A tryptophan on a strand near the N-terminus marked the chosen site on the addiction module toxin RelE from Desulfovibrionaceae. In the starting complex, a nanobody laid its CDR3 along this strand and across a neighbouring helix, which its framework and CDR2 also touched. All structures and binding outcomes described here were computed by a structure prediction model, and none was measured experimentally.

Target sequence: MSANEQKIIWVGSSKKDLRNQPLEVVQAVGYSLHVAQQGGCPENSEAFGQGGSGVMEISVDCKTDTYRTMYVAKLTKGVYVLHSFQKKSKKGKSTPKAEIDKVKARYKEAVDYDMK

Starting nanobody: EVQLLESGGGEVQPGGSLRLSCAASGFTVSSLDTSWYRQAPGKQREWVSTIQKSGETDYAESVKGRFTISRDNAKNTLYLQMSSLRAEDTAVYYCAAYYEIPDPEDPLVENWVFYWGQGTLVTVKP

The two are predicted to dock like this:
Amino acid sequence: MSANEQKIIWVGSSKKDLRNQPLEVVQAVGYSLHVAQQGGCPENSEAFGQGGSGVMEISVDCKTDTYRTMYVAKLTKGVYVLHSFQKKSKKGKSTPKAEIDKVKARYKEAVDYDMK
Amino acid sequence: EVQLLESGGGEVQPGGSLRLSCAASGFTVSSLDTSWYRQAPGKQREWVSTIQKSGETDYAESVKGRFTISRDNAKNTLYLQMSSLRAEDTAVYYCAAYYEIPDPEDPLVENWVFYWGQGTLVTVKP
């Protein structure tokens, strides 16, 4: 089981940014990434159409905040974690442009790395 | 190799108590962050509690004040003391160790590995 899992590839500061979130969020995202490593689709994820082909968004609510983690698993070297951030408003707001821009830039980095 | 073996599950009445045990081998229980997760029928696994290498503990909001995570380093065993059990606590409970193995060739790459036990069933019946 564990020997056949895809690797995690952390782009930019994505690991540090995730690790700074509440432990409940880190643990929930960690399990979701584990599902993705096995080729599955986490229940708390959905396609994120603005970051690049195959980018997925994991969403975890903790208290009054929503935490978002963007990854892509359809590349060849592993599951790339592109960005993780806190969305202060639980509902009604689109992802801020700065966060979308970061996802786009890191998606390009992931594709470049995956091609070698 | 890392192995985890849960025990202590069973049937209890609402308001009852159980203590789950997780015997670890292949690593020292205090050398990793170790956790309990649970999976109710038809649901994805959810986090319950973690005890960090440092000994610091944290809990999912739904179990705070009712569950206590601990470890016994001499027995290399992780515990979950559950009290004030409710019907919604019915699930298979898994202990887990979270393991990061950096790729020696590339600092961007690591293998995030969850080691899981096979689970122990807790049923809270009316």
């Amino acid at each position: 089981m564990s020997a056949n899992e895809q690797k995690i590839i952390w782009v930019g500061s994505s690991k540090k940014d995730l690790r700074n979130q509440p432990l409940e969020v880190v643990q929930a995202v960690g399990y979701s990434l584990h599902v993705a490593q096995q080729g599955g689709c986490p229940e708390n994820s959905e396609a994120f159409g603005q970051g690049g082909s195959g980018v997925m968004e994991i969403s975890v609510d903790c208290k009054t905040d929503t935490y978002r983690t963007m990854y892509v698993a359809k590349l060849t070297k592993g599951v790339y974690v592109l960005h993780s951030f806190q969305k202060k408003s639980k509902k009604g707001k689109s992802t801020p442009k700065a966060e979308i821009d970061k996802v786009k830039a890191r998606y390009k980095e992931a594709v470049d790395y995956d091609m070698k | 190799e890392v192995q985890l073996l849960e025990s202590g599950g069973g049937e209890v009445q609402p308001g009852g108590s159980l203590r789950l045990s997780c015997a670890a081998s292949g690593f020292t229980v205090s050398s990793l962050d170790t956790s309990w997760y649970r999976q109710a029928p038809g649901k994805q696994r959810e986090w319950v509690s973690t005890i960090q290498k440092s000994g610091e503990t944290d809990y999912a909001e739904s179990v705070k004040g009712r569950f206590t995570i601990s470890r016994d380093n001499a027995k290399n065993t992780l515990y979950l003391q559950m009290s004030s059990l409710r019907a919604e606590d019915t699930a298979v409970y898994y202990c887990a160790a979270y393991y990061e193995i950096p790729d020696p060739e590339d600092p961007l790459v690591e293998n995030w590995v969850f080691y899981w036990g096979q689970g122990t069933l807790v049923t809270v019946k009316p």

Residues are numbered sequentially along each chain, not by an antibody scheme. Each mutant was made from, and compared with, the best design up to that point, termed the reference.

The first replacement, W112F, altered a CDR3 tryptophan that lay against target I8, W10, G30 and L33 and hydrogen bonded through its backbone to Q37. It was predicted to be neutral and was not kept. Phenylalanine lost the contacts with I8 and Q37 but held the others, suggesting that a smaller aromatic ring could cover this nonpolar patch adequately.

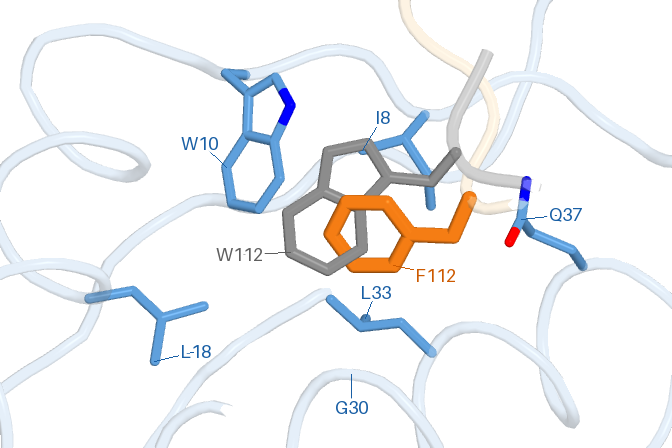
W112F near target I8, W10, G30 and L33, with the old side chain in gray, the new one in orange and target residues in blue. These views use one predicted model apiece and draw its polar contacts as dashes; the text goes by what most predictions agree on, which may be fewer bonds.

Y98H changed a CDR3 tyrosine that only grazed target R19. By the model, this mutant was about as likely to bind as the reference, which stayed in place. The histidine brushed target Q27, and some contacts elsewhere disappeared, including the salt bridge from binder D103 to target K7. Position 98 appeared to be peripheral.

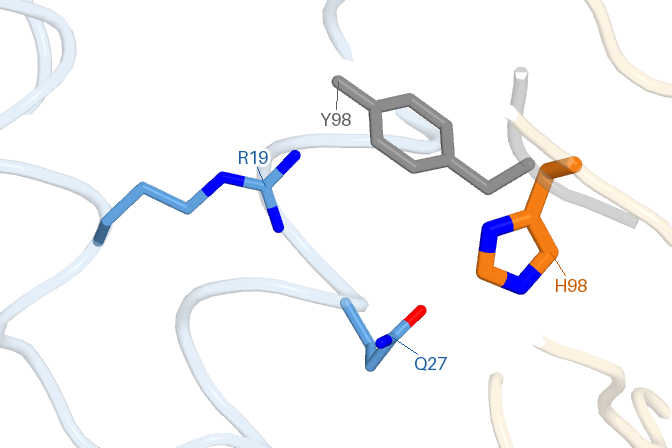
Y98H with target R19 and Q27.

In W112S, serine replaced the tryptophan covering target I8, W10, G30 and L33. The mutant was far inferior by the score. It could not be placed on the target with confidence, so its contacts were unknown, but a small polar side chain would probably leave the hydrophobic patch unfilled.

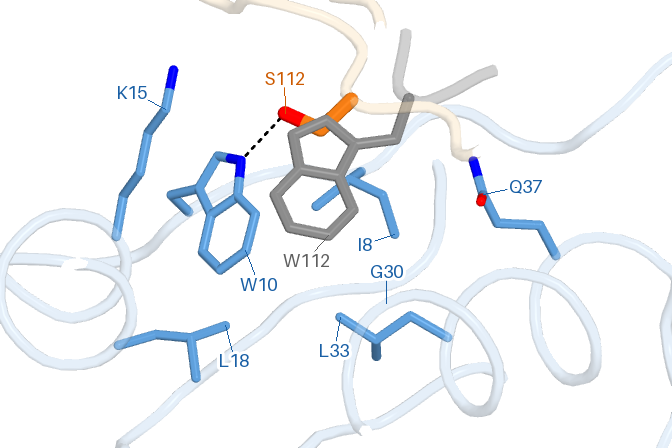
W112S among target I8, W10, L33 and Q37.

W112R exchanged the same tryptophan, on the same patch, for arginine. This was predicted to be deleterious, and again no reliable binding geometry emerged. Arginine is long and has a flat end, but its charge was presumably costly to bury among nonpolar residues.

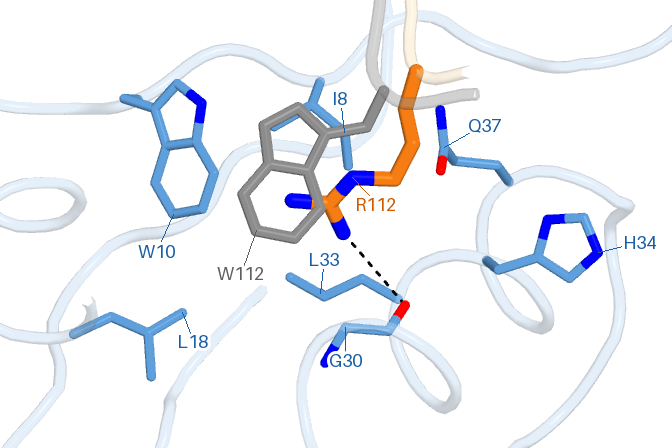
W112R beside target W10, G30, L33 and H34.

V109T modified a CDR3 valine that rested on K7 and I9 of the target strand. The model made this mutant less likely to bind and left its placement uncertain. Threonine has nearly the shape of valine, with a hydroxyl in place of a methyl group, so the added polarity was the likely cause.

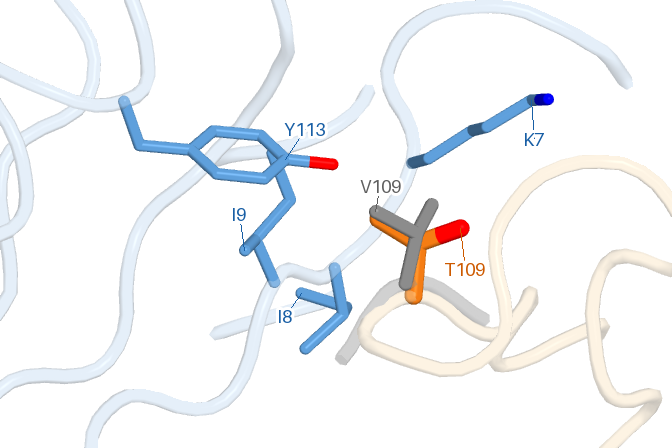
V109T with target K7, I8, I9 and Y113.

F114W enlarged a CDR3 phenylalanine that touched G30 and H34 on the target helix. The replacement was predicted to be beneficial, and the mutant became the reference. Tryptophan kept those contacts, reached target Y31 and hydrogen bonded to H34. Its broader ring and its NH donor plausibly outweighed the loss of a distant salt bridge between binder E61 and target K63.

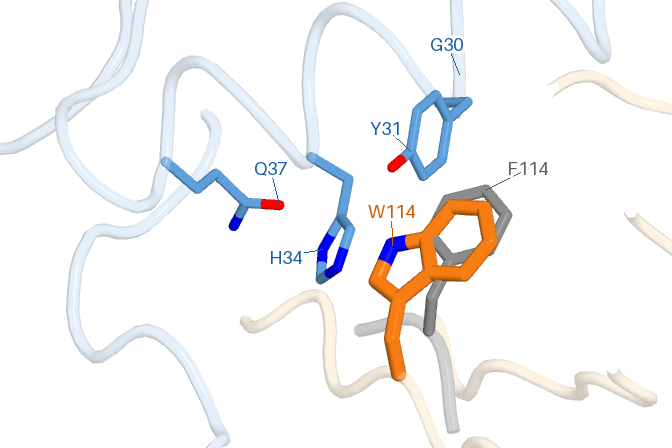
F114W against target G30, Y31 and H34.

W114Y then put tyrosine in place of this tryptophan, which spanned target G30, Y31 and H34. The change was expected to hurt. Tyrosine contacted G30 and H34, as phenylalanine had, but lacked the Y31 contact and the hydrogen bond. A hydroxyl on the smaller ring apparently could not reproduce the surface or donor geometry of an indole.

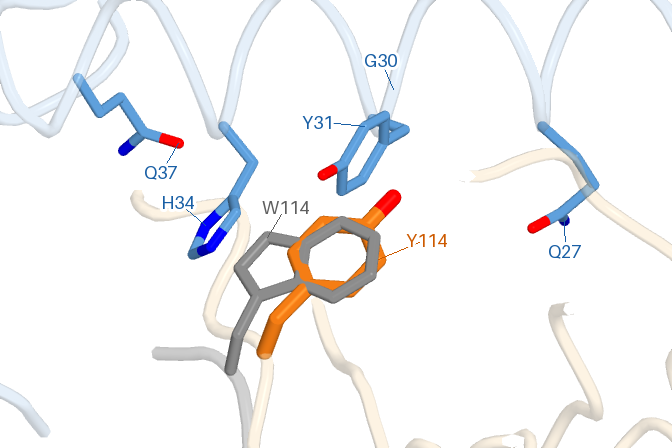
W114Y alongside target G30, Y31 and H34.

E110Y replaced a CDR3 glutamate whose backbone paired with that of target I8, and whose side chain lay against W10 and K15, hydrogen bonding to the former and forming a salt bridge with the latter. The mutant was level by the score and was not carried forward. Tyrosine retained the backbone pairing and the packing on W10, while binder Y98 gained a hydrogen bond to target Q27. These may have offset the lost polar interactions.

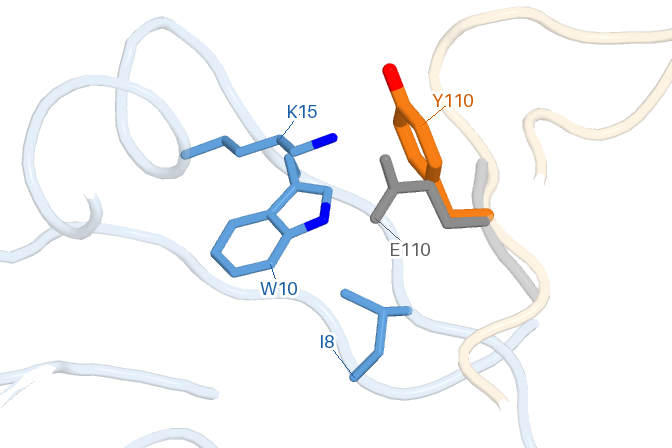
E110Y with target I8, W10 and K15.

W112K introduced lysine where tryptophan still covered target I8, W10, G30 and L33. By the model, the mutant was much less likely to bind. No dependable complex was obtained, as with serine and arginine, which supported the inference that this patch needed a large nonpolar partner.

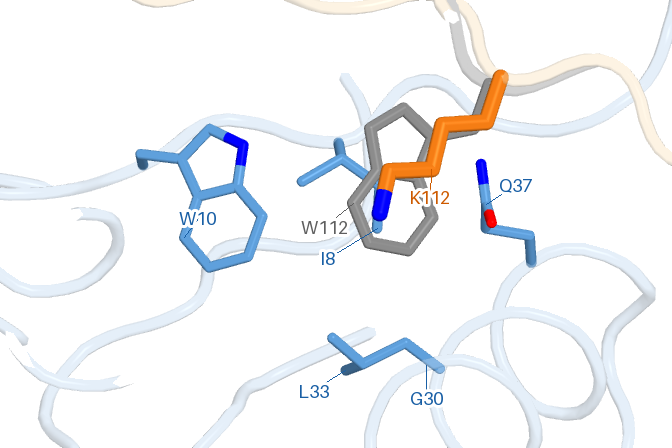
W112K among target I8, W10, G30 and L33.

In CDR2, Q52R changed a glutamine that made only marginal contact with target L23. It was expected to help, and it joined F114W in the reference. The arginine was just as marginal against L23, so the contacts did not explain the gain.

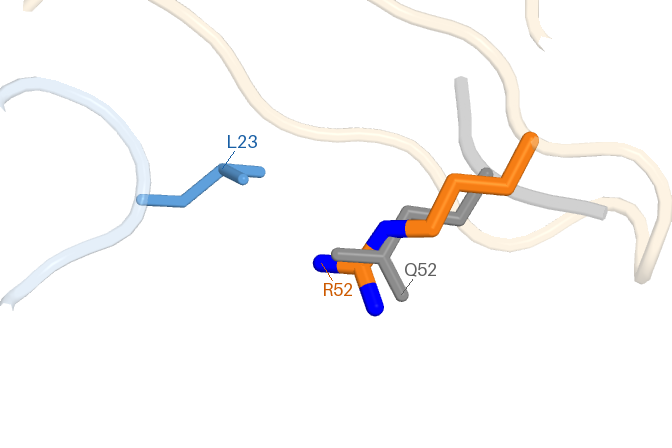
Q52R near target L23.

E110F substituted phenylalanine for the glutamate that engaged target I8, W10 and K15. It was predicted to be strongly deleterious. The backbone pairing and W10 packing survived, but the side-chain hydrogen bond and salt bridge were lost, as was a contact between binder W112 and target Q37. New polar contacts elsewhere, to target Q27 and R19, did not compensate. Since tyrosine had been tolerated, its hydroxyl may have mattered, although the reference had also changed in between.

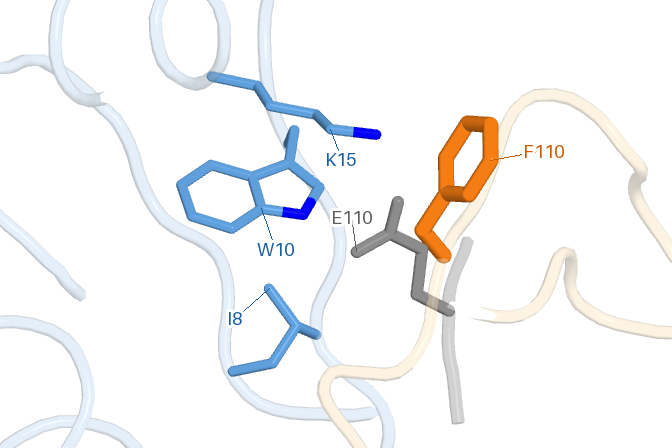
E110F beside target I8, W10 and K15.

D58M replaced a CDR2 aspartate that leaned on target L23. The mutant was inferior by the score. Methionine also touched L23, and binder V109 gained a contact with target Y113, so the contacts offered no clear reason. Matching a target leucine with a more hydrophobic neighbour was not in itself an advantage.

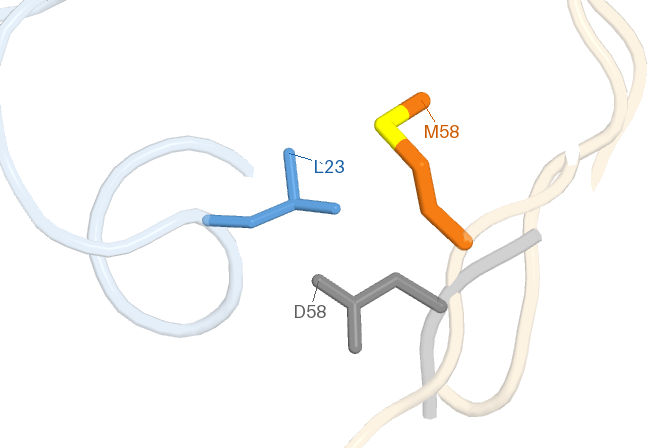
D58M next to target L23.

W114N placed asparagine where tryptophan lay on target Y31 and H34. This was expected to hurt severely, and the model found no trustworthy arrangement of the complex. Asparagine can donate a hydrogen bond but offers little surface, so broad aromatic packing was probably the main contribution of this position.

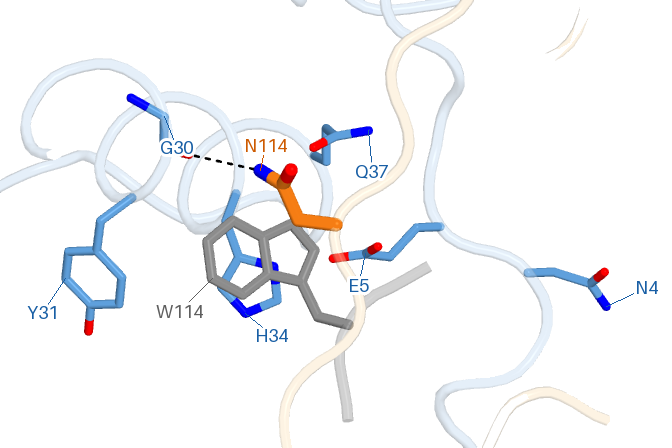
W114N with target G30, Y31, H34 and Q37.

L108S shortened a CDR3 leucine whose contact with the target was a backbone-to-backbone hydrogen bond with W10. The replacement was predicted to be neutral, and leucine was retained. Serine made the same bond, which suggested that the leucine side chain had contributed little.

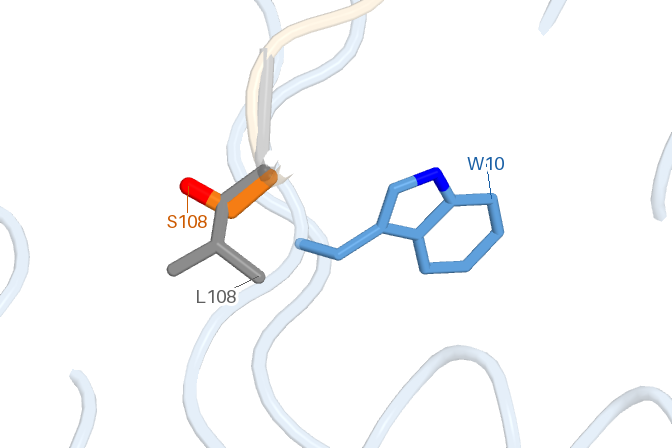
L108S beside target W10.

L108R exchanged that leucine, paired through its backbone with target W10, for arginine. The mutant was far superior by the score and became the reference. The backbone bond persisted, and framework Q44 of the binder gained a hydrogen bond to target S32. The arginine side chain itself had no identified partner, leaving the size of the gain largely unexplained.

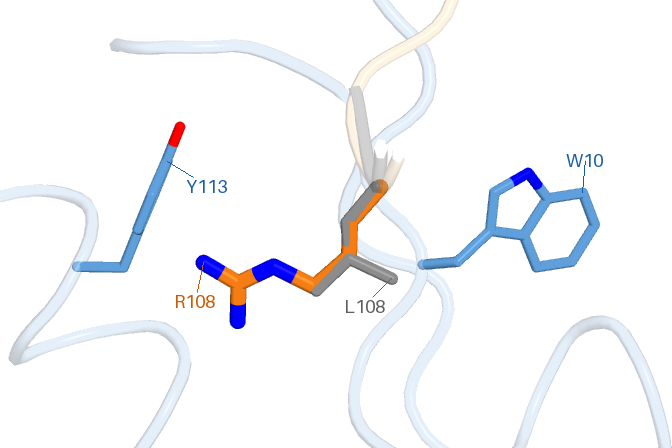
L108R with target W10 and Y113.

E100Q removed the charge from a CDR3 glutamate that formed salt bridges with target K15 and R19. By the model, binding was about equally likely, and the reference was unchanged. Glutamine scarcely reached either residue. The salt bridges thus seemed to add little, as is common where water competes for charged groups.

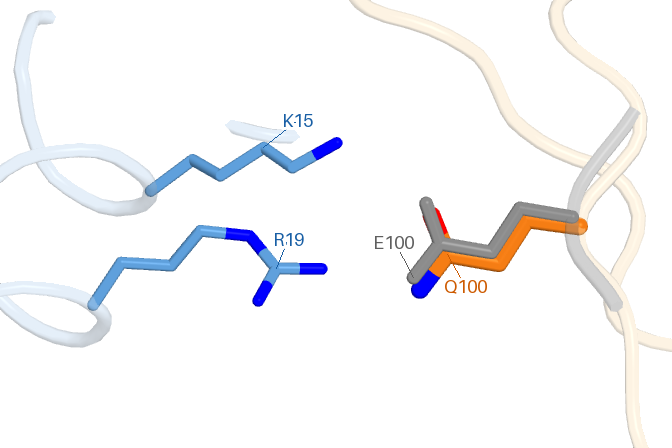
E100Q near target K15 and R19.

R108Y put tyrosine in place of the arginine whose backbone bonded to target W10. It was predicted to be highly deleterious. That bond remained, but binder Q44 lost its contacts with target Y31 and S32, and binder E61 its bond to target E24, even as binder W114 and Y37 gained contacts on the helix. Every residue tried at 108 kept the backbone bond, so arginine may have acted indirectly, through its charge or the seating of the framework.

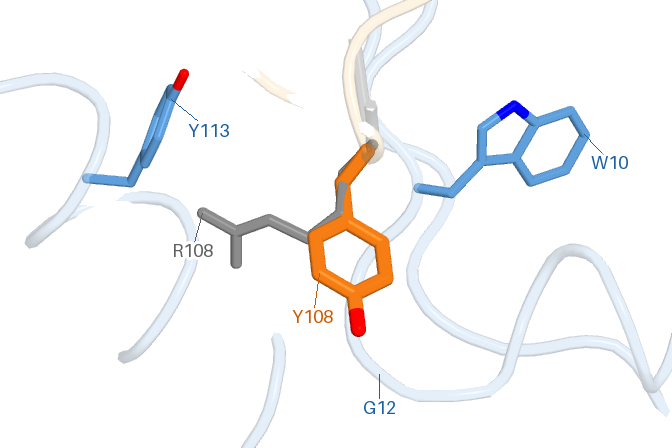
R108Y with target W10, G12 and Y113.

E110D trimmed a methylene from the glutamate that paired with target I8, packed and hydrogen bonded with W10, and bridged to K15. The mutant was much less likely to bind, by the model. Aspartate kept the backbone pairing and salt bridge but lost contact with W10. Binder V109 also lost its contact with target I9, and binder W114 its hydrogen bond to target H34. Charge alone therefore seemed insufficient without the reach to W10.

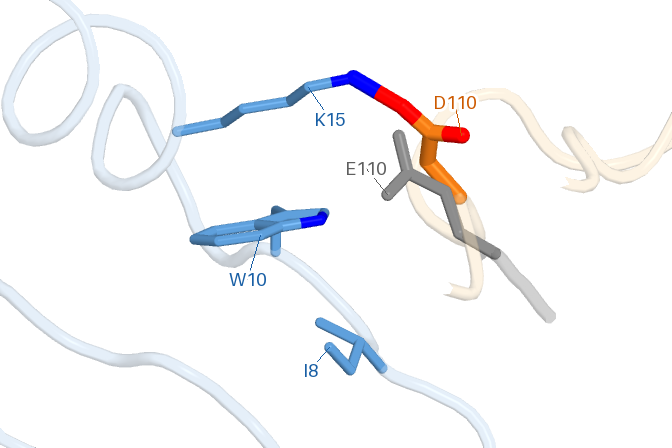
E110D alongside target I8, W10 and K15.

The best design overall was Q52R/L108R/F114W. It was far superior to the starting nanobody by the score, and its interface was predicted with confidence.

Final nanobody: EVQLLESGGGEVQPGGSLRLSCAASGFTVSSLDTSWYRQAPGKQREWVSTIRKSGETDYAESVKGRFTISRDNAKNTLYLQMSSLRAEDTAVYYCAAYYEIPDPEDPRVENWVWYWGQGTLVTVKP

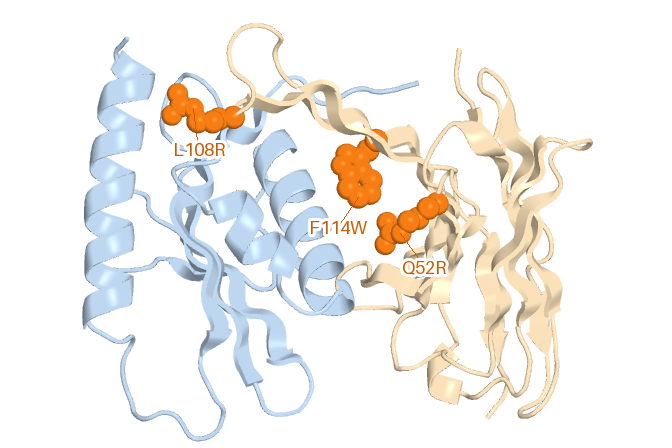
The final complex, with the target in pale blue, the binder in pale orange and the side chains of Q52R/L108R/F114W as orange spheres.

Taken together, the predictions favored a binder whose CDR3 paired with the target strand, through the backbone at positions 108 and 110, and presented aromatic side chains to the adjacent helix. Position 112 needed a large nonpolar ring, either tryptophan or phenylalanine, over target W10, G30 and L33. Position 114 did best with tryptophan against target H34, and position 109 preferred nonpolar valine over target K7 and I9. At 110, glutamate and tyrosine both served, perhaps because each reached target W10 and ended in a polar group. Arginine was favored at 52 and especially at 108, although direct contacts explained neither preference. Binder framework residues Y37, Q44, R45, W47 and W116 covered more of the helix, from target L23 to H34, but were never varied.

The predictions disfavored polar or charged residues at 112, smaller side chains at 114, threonine at 109, aspartate or phenylalanine at 110, methionine at 58, and tyrosine in place of arginine at 108. Salt bridges to target K15 and R19 appeared less important to predicted binding than keeping the surface around target W10 and H34 well covered.